The most distinctive residue of this site is a methionine on a helix of the target, a flexible, greasy side chain with acidic neighbors. The target is a response regulatory domain-containing protein from Pseudomonadota, and the binder is an 88-residue minibinder. Every structure here is a computer model, and every binding outcome is a prediction drawn from such models, not a measurement.

Target sequence: MIVEDQAILAMELELVLGDAGCDVVGCAMDREGAFQIAERERPTLALVDVNLLDGMTGPQIAHRLVTEYGTAVVFLTANPEQIPDGFAGALGAVCKPFDEQTIRAVVAFAGQFILNRTVGDPPRKFRLAPWLSTPPATIAPH

Starting binder sequence: MSEVLKEEMKRLEELMFRILERYKKYKRDPSSPFVFNFDRDELLEQLSDQVEYLLKLFYDASEKEKEEILNIIKEKLEKKIDEFYSEQ

Co-folded model of the target and the binder:
Amino acid sequence: MIVEDQAILAMELELVLGDAGCDVVGCAMDREGAFQIAERERPTLALVDVNLLDGMTGPQIAHRLVTEYGTAVVFLTANPEQIPDGFAGALGAVCKPFDEQTIRAVVAFAGQFILNRTVGDPPRKFRLAPWLSTPPATIAPH
Amino acid sequence: MSEVLKEEMKRLEELMFRILERYKKYKRDPSSPFVFNFDRDELLEQLSDQVEYLLKLFYDASEKEKEEILNIIKEKLEKKIDEFYSEQ
């Protein structure tokens, strides 16, 4: 699933994901669209922008996709500083603009996590979420 | 313009044509996951903006070369967009 409010960028992502062997089950531009697709299609992976038509709702979408639908999430954003510290349960983030090679590597990384529940080597331009690199017993306060 | 830059421009042009063909397919299919209703001028603006955005990845091009590439691709896109809207 793609959650992106810029139509042409969403079509580019669909082309790149299709070339990488993904079946793109839907694209959404806001929370309501994202949750309708998640309920209907039950996607295994979602690429989610932080800023959408209904505001800075990407993290809220990611949290619900992870907790309610079990969807793996990766943020695609120009504004990675706006991602909450826990990444809302997402695997990580990629900064815009991105190239096709980066998206292919992100798909492979996410696919390994989805299938095997293992964390491979993160792609070069990928910001791994802290909860994947930090054991629970060693999570420090502040 | 260098041969490397000319090759990058051709790849960008091809990508933009693939995006335009994808848009045409979705506009013809009411079950499409995309809900778009661009007129001729809006579609050209949207595709031109995407070209300008992707030119940020052209680290070895000057701003003058990027502007030249943008104008070349925009003109070719405009011709294909005009052909599409004349068929409607």

That methionine is target M11. In the starting model, five binder residues pack against it: R22, Y23 and Y26 from helix 1, and F34 and F36 from the loop that follows. Around it lie target I8, E12, E14 and L15. Further along helix 1, binder R18 packs on target L15 and forms a salt bridge with target D19, while binder I19 covers target I8 and E12. Helix 2 of the binder brings Q50 to target I8 and E12, and Y53 and L57 to target P97. This design is the first template, and each round is compared with the best design so far.

The first round makes the mutations F34->N/L54->D/K56->N. Predicted affinity is essentially unchanged, and the template stays. F34 packs on target A10, M11, E14 and C27, and N34 touches none of them steadily. D54 places a negative charge near target E12, where L54 had packed. Losing those contacts would be expected to hurt, so the contacts do not explain the level result.

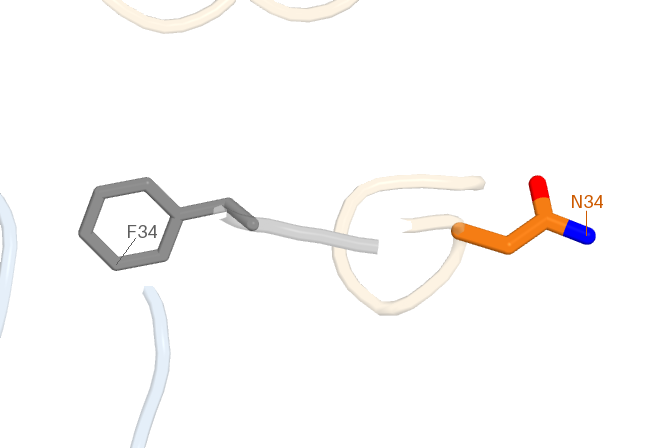
F34->N with the old binder laid onto the new pose, old side chain gray and new one orange; no target residue, which would be blue, is close enough to be drawn. Throughout, dashed lines are the polar contacts of just the one model drawn; the text counts only contacts that most of the models share.

The next round carries R22->K/F34->Y. The pair is predicted to bind better and becomes the template. K22 still packs on target M11 and adds E14 and L15. Y34 keeps target A10, M11 and C27 and reaches M29, though it no longer packs on E14. Elsewhere, binder Y59 gains a hydrogen bond to target K125. A ring with a polar group probably suits this mixed surface, but the two mutations are not separated.

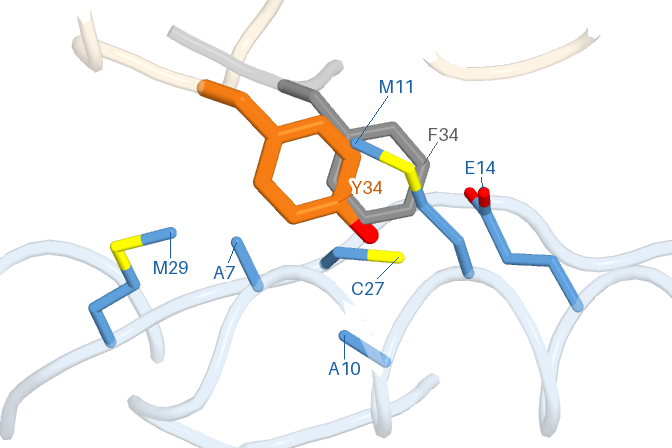
F34->Y beside target A7, A10, M11, E14, C27 and M29.

Now come I19->E/Y53->L, and the double mutant is far less likely to bind, by the model. I19 packs on target I8 and E12, and Y53 on target L9, K96 and P97. The model gives no trustworthy placement for the variant, so there are no new contacts to read. E19 would put a negative charge beside target E12, a likely source of repulsion, though Y53->L may contribute.

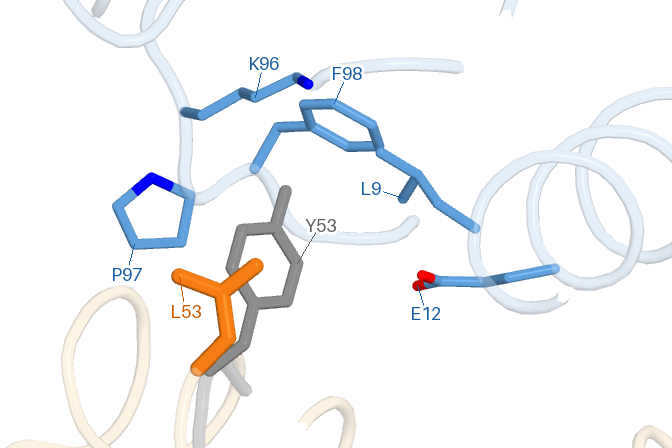
Y53->L, with the variant laid onto the earlier design's pose, near target L9, E12, K96, P97 and F98.

Y53->T is tested alone. It is predicted to bind better, and T53 enters the template. The large tyrosine had packed on target L9, K96 and P97; the small threonine keeps only P97. Fewer contacts accompany a better prediction, which suggests that bulk is not needed here.

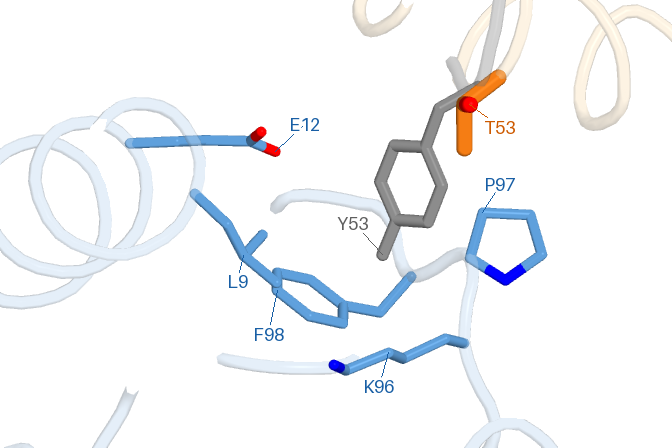
Y53->T near target L9, E12, K96, P97 and F98.

R18->Y, another single mutation, is predicted to bind far worse, so R18 remains. The arginine packs on target L15 and pairs with the negative charge of D19. Tyrosine has no positive charge to replace that salt bridge, which is the likely problem. No reliable pose emerges to show where Y18 goes.

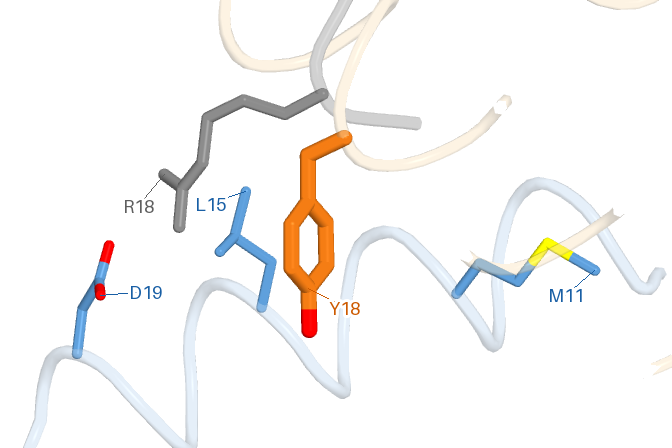
R18->Y near target M11, L15 and D19.

The same position changes again in R18->M/F38->R/L54->I. Predicted affinity is far lower, and the template is kept. Methionine could replace some of arginine's greasy contact with target L15 but not its charge pairing with D19, which fits the previous round. F38 only grazes target A7, and L54 makes light contact with E12 and F98. With the pose again unresolved, the other two mutations cannot be cleared of blame.

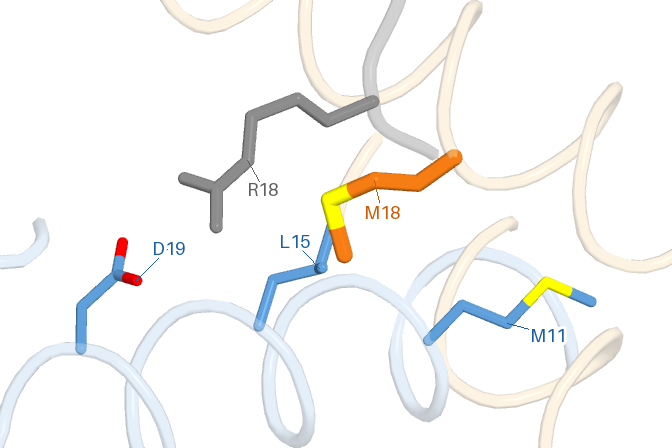
R18->M, with the variant laid onto the earlier design's pose, near target M11, L15 and D19.

In R11->E/K22->R/E87->Q, only position 22 touches the target steadily. The variant is far less likely to bind, by the model, and is dropped. R22 gains a salt bridge with target E14 but loses K22's packing on E14 and L15. Binder Y34 also loses its hydrogen bond to E14, and F36 its packing on M11. An extra salt bridge evidently does not guarantee a gain, and the contacts do not settle which mutation does the damage.

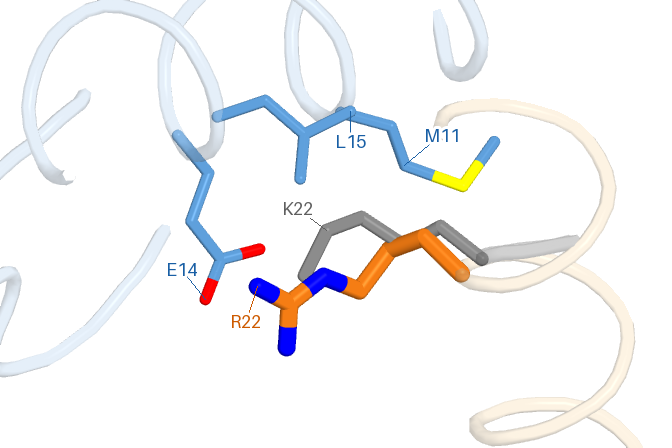
K22->R near target M11, E14 and L15.

Two aromatic positions change together in Y23->F/F38->W. The model predicts better binding, and both mutations join the template. F23 keeps the packing on target M11 without the tyrosine's hydroxyl. W38 packs on target I8, where F38 had only brushed A7. The larger aromatic surface plausibly helps, even though Y34 loses its hydrogen bond to target E14; the share owed to each mutation is unknown.

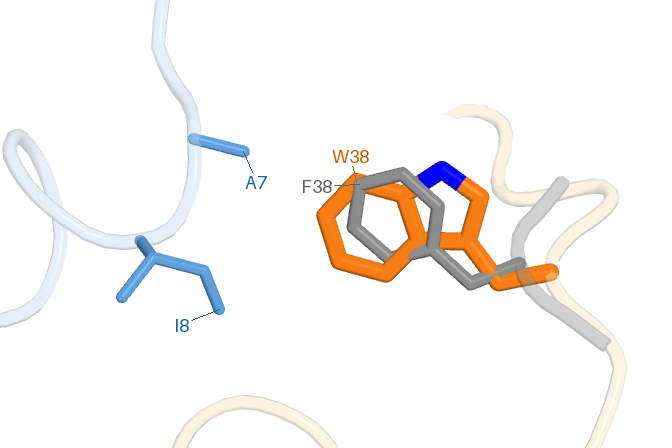
F38->W near target A7 and I8.

The round L15->V/I19->V/L57->F trims two side chains on helix 1 and enlarges one on helix 2. It is predicted to bind far worse, leaving the template unchanged. Binder V15 makes only slight contact with target E12 and L15, and V19 loses target M11 while gaining L15. F57 keeps target P97 but gives up F98 and D99. Smaller side chains may cover the helix less well, but the three effects are tangled.

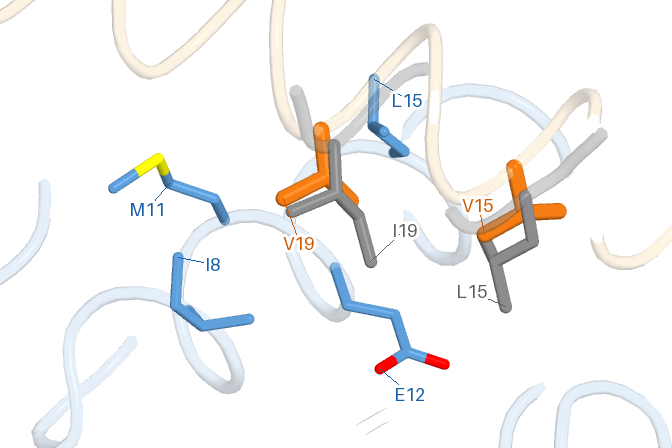
I19->V and L15->V near target I8, M11, E12 and L15.

Helix 2 is shortened at two points by Q50->S/L57->V. Predicted affinity falls by a large margin, and neither mutation is kept. Q50 packs on target I8 and hydrogen-bonds to E12; S50 barely reaches I8. V57 holds target P97 but loses F98 and D99. Reduced reach is the likely common fault, and Y34's new hydrogen bond to the backbone of target E4 does not make up for it.

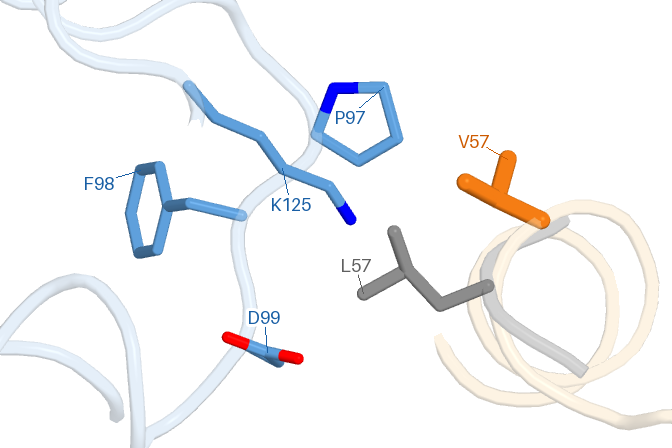
L57->V near target P97, F98, D99 and K125.

Next is K56->Q/Y59->I, which is far less likely to bind, by the model; the template holds. Y59 forms a hydrogen bond to target K125, and I59, with no polar group in its side chain, cannot. K56 only skims P97, and Q56 makes no steady contact. The lost hydrogen bond is a reasonable suspect, although L57 also lets go of target F98 and D99.

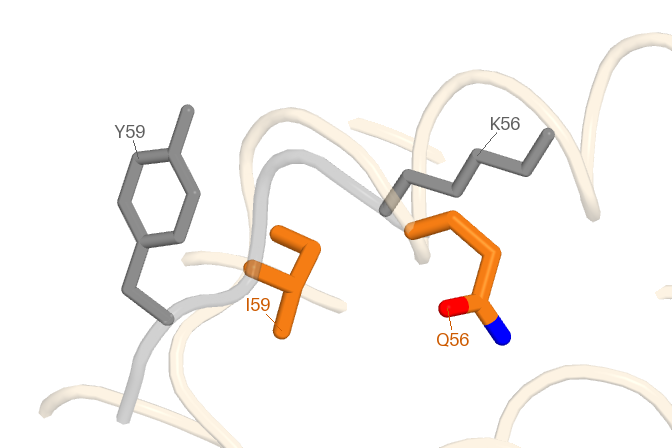
Y59->I and K56->Q, with the old binder laid onto the new pose; no target residue is close enough to be drawn.

F36->L/L54->F/K56->R follows. It is predicted to bind worse and is not carried forward. L36 stays on target M11 but leaves A7, F54 still packs on E12, and R56 gains packing on P97. Y34 also gains contacts with target E4 and D5. Most of the contact list holds or grows, so it does not explain the drop.

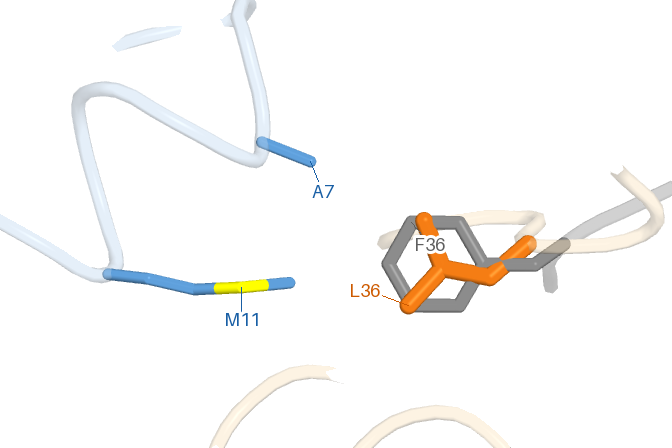
F36->L near target A7 and M11.

Q50->H is made by itself. Predicted affinity is lower, and Q50 stays. Histidine keeps both direct interactions, packing on target I8 and hydrogen-bonding to E12. The losses lie elsewhere: binder F36 leaves target M11, L54 leaves E12, and L57 leaves F98. A bulkier ring may shift its surroundings, but that is only an inference.

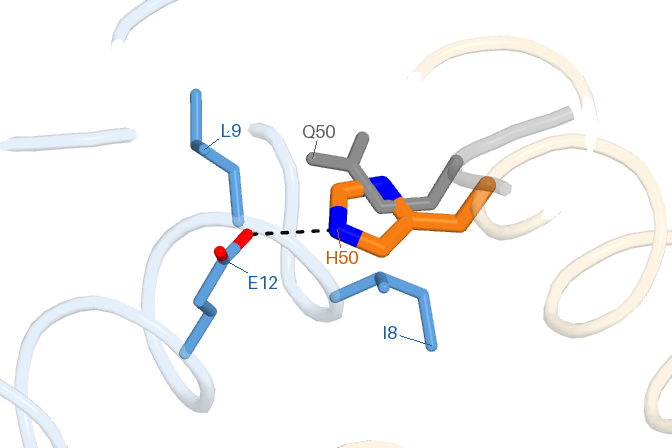
Q50->H near target I8, L9 and E12.

With E13->Q/F36->V, the model sees no real difference in binding, and the template is retained. E13 has no steady target contact before or after. V36 loses F36's packing on target A7 and M11, while Y34 gains packing on A10. That gain may offset part of the loss, so a large ring at 36 does not look essential.

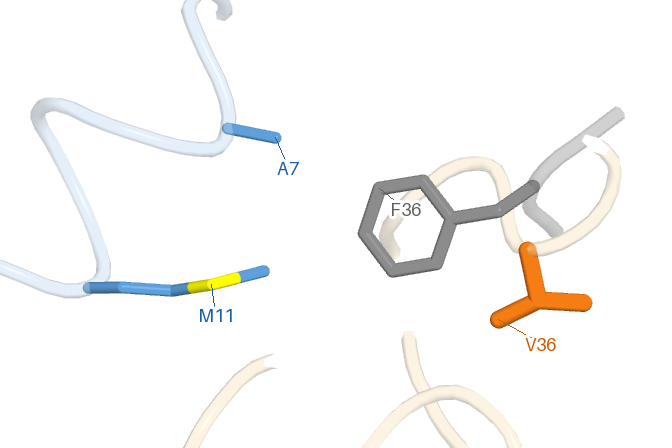
F36->V near target A7 and M11.

I19->L/L57->Y retains greasy character at 19 and adds a polar ring at 57. The variant is predicted to bind worse, and the template survives. L19 packs on target M11, E12 and L15 but leaves I8. Y57 keeps P97 and loses F98 and D99, while Y59 loses its hydrogen bond to K125. The poorer fit could come from either mutation.

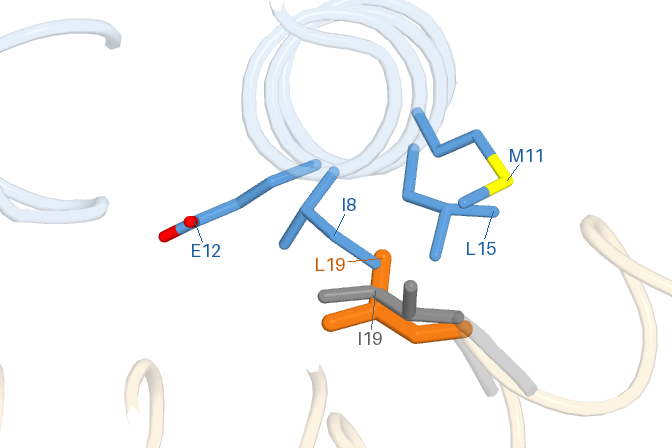
I19->L near target I8, M11, E12 and L15.

L15->M/K22->L comes out level with the template in predicted affinity, so neither is adopted. Binder M15 stays on target E12 and adds L15. L22 covers the same target M11, E14 and L15 as K22. Greasy contact may stand in for the lysine's charge here, although M15 could be masking a cost.

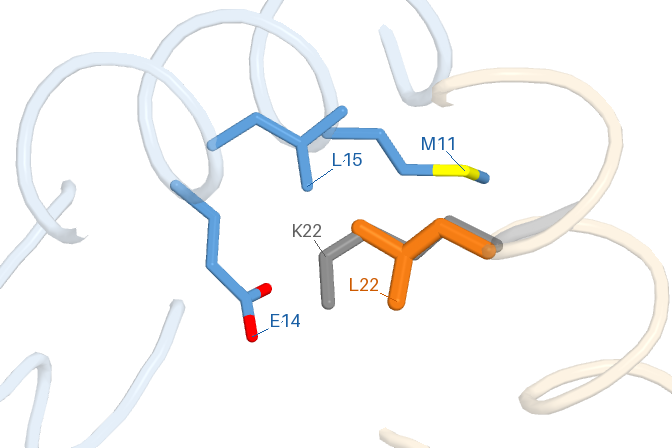
K22->L near target M11, E14 and L15.

K25->E/F36->V/Q50->H brings two familiar mutations together with a new one. The combination is predicted to bind better and replaces the template. Position 25 has no steady target contact. V36 only grazes target A7 and M11, and H50 again packs on I8 and hydrogen-bonds to E12. Binder P33 now packs on M29, while Y34 hydrogen-bonds to the backbone of E4 and packs on D5. These loop contacts may help, but why H50 fares better here than alone remains unclear.

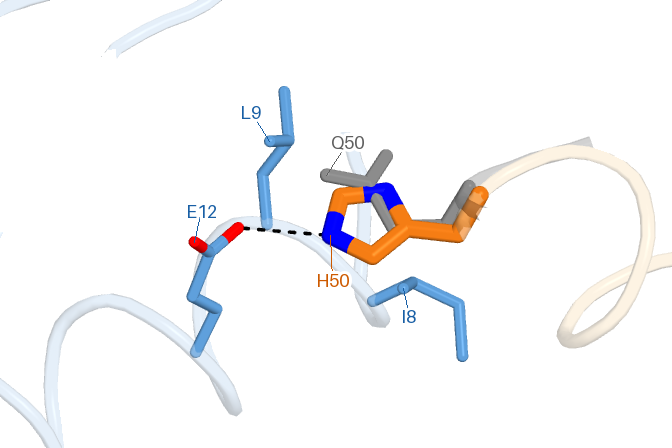
Q50->H near target I8, L9 and E12.

This last template is the best design overall, and its predicted binding is far better than the starting design's. It carries R22->K/Y23->F/K25->E/F34->Y/F36->V/F38->W/Q50->H/Y53->T.

Final binder sequence: MSEVLKEEMKRLEELMFRILEKFKEYKRDPSSPYVVNWDRDELLEQLSDHVETLLKLFYDASEKEKEEILNIIKEKLEKKIDEFYSEQ

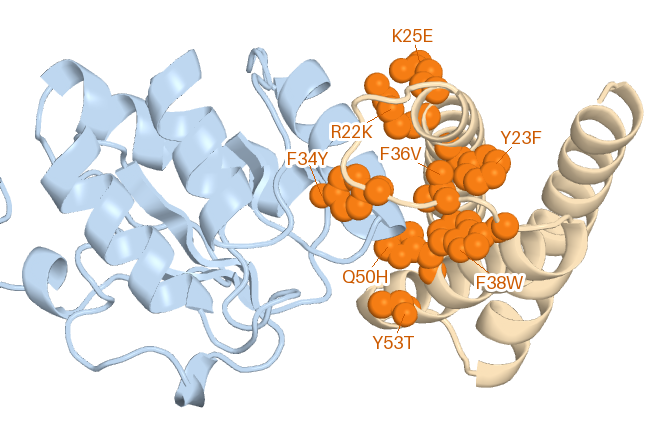
The whole final complex, with the target pale blue, the binder pale orange, and the side chains that differ from the start shown as orange spheres.

What this target wants, as far as the predictions go, is a greasy cover over M11 framed by well-placed polar contacts. The firmest lesson is at binder 18, where arginine faces target L15 and D19: tyrosine alone is predicted to be far worse, and methionine fares badly in company. Keep the positive charge. The other clean result is at 53, where small threonine is favored over tyrosine beside P97.

Elsewhere the evidence is shared between mutations. Binder 19 favors isoleucine against target I8, M11 and E12; glutamate, valine and leucine all appear in weaker designs. Leucine at 57 is likewise the safest choice against P97, F98 and D99, since phenylalanine, valine and tyrosine each come with a loss. Tyrosine at 59, bonded to K125, is worth keeping.

Around M11, the predictions favor lysine at 22, phenylalanine at 23 and tyrosine at 34, with tryptophan at 38 reaching I8. Position 36 tolerates valine. Position 50 needs a side chain long enough to reach I8 and polar enough to bond E12, but histidine's value depends on its surroundings: it is predicted to hurt alone and appears in the best combination. The things to avoid are negative charge facing E12, loss of the positive charge near D19, and the assumption that more contacts always mean better predicted binding.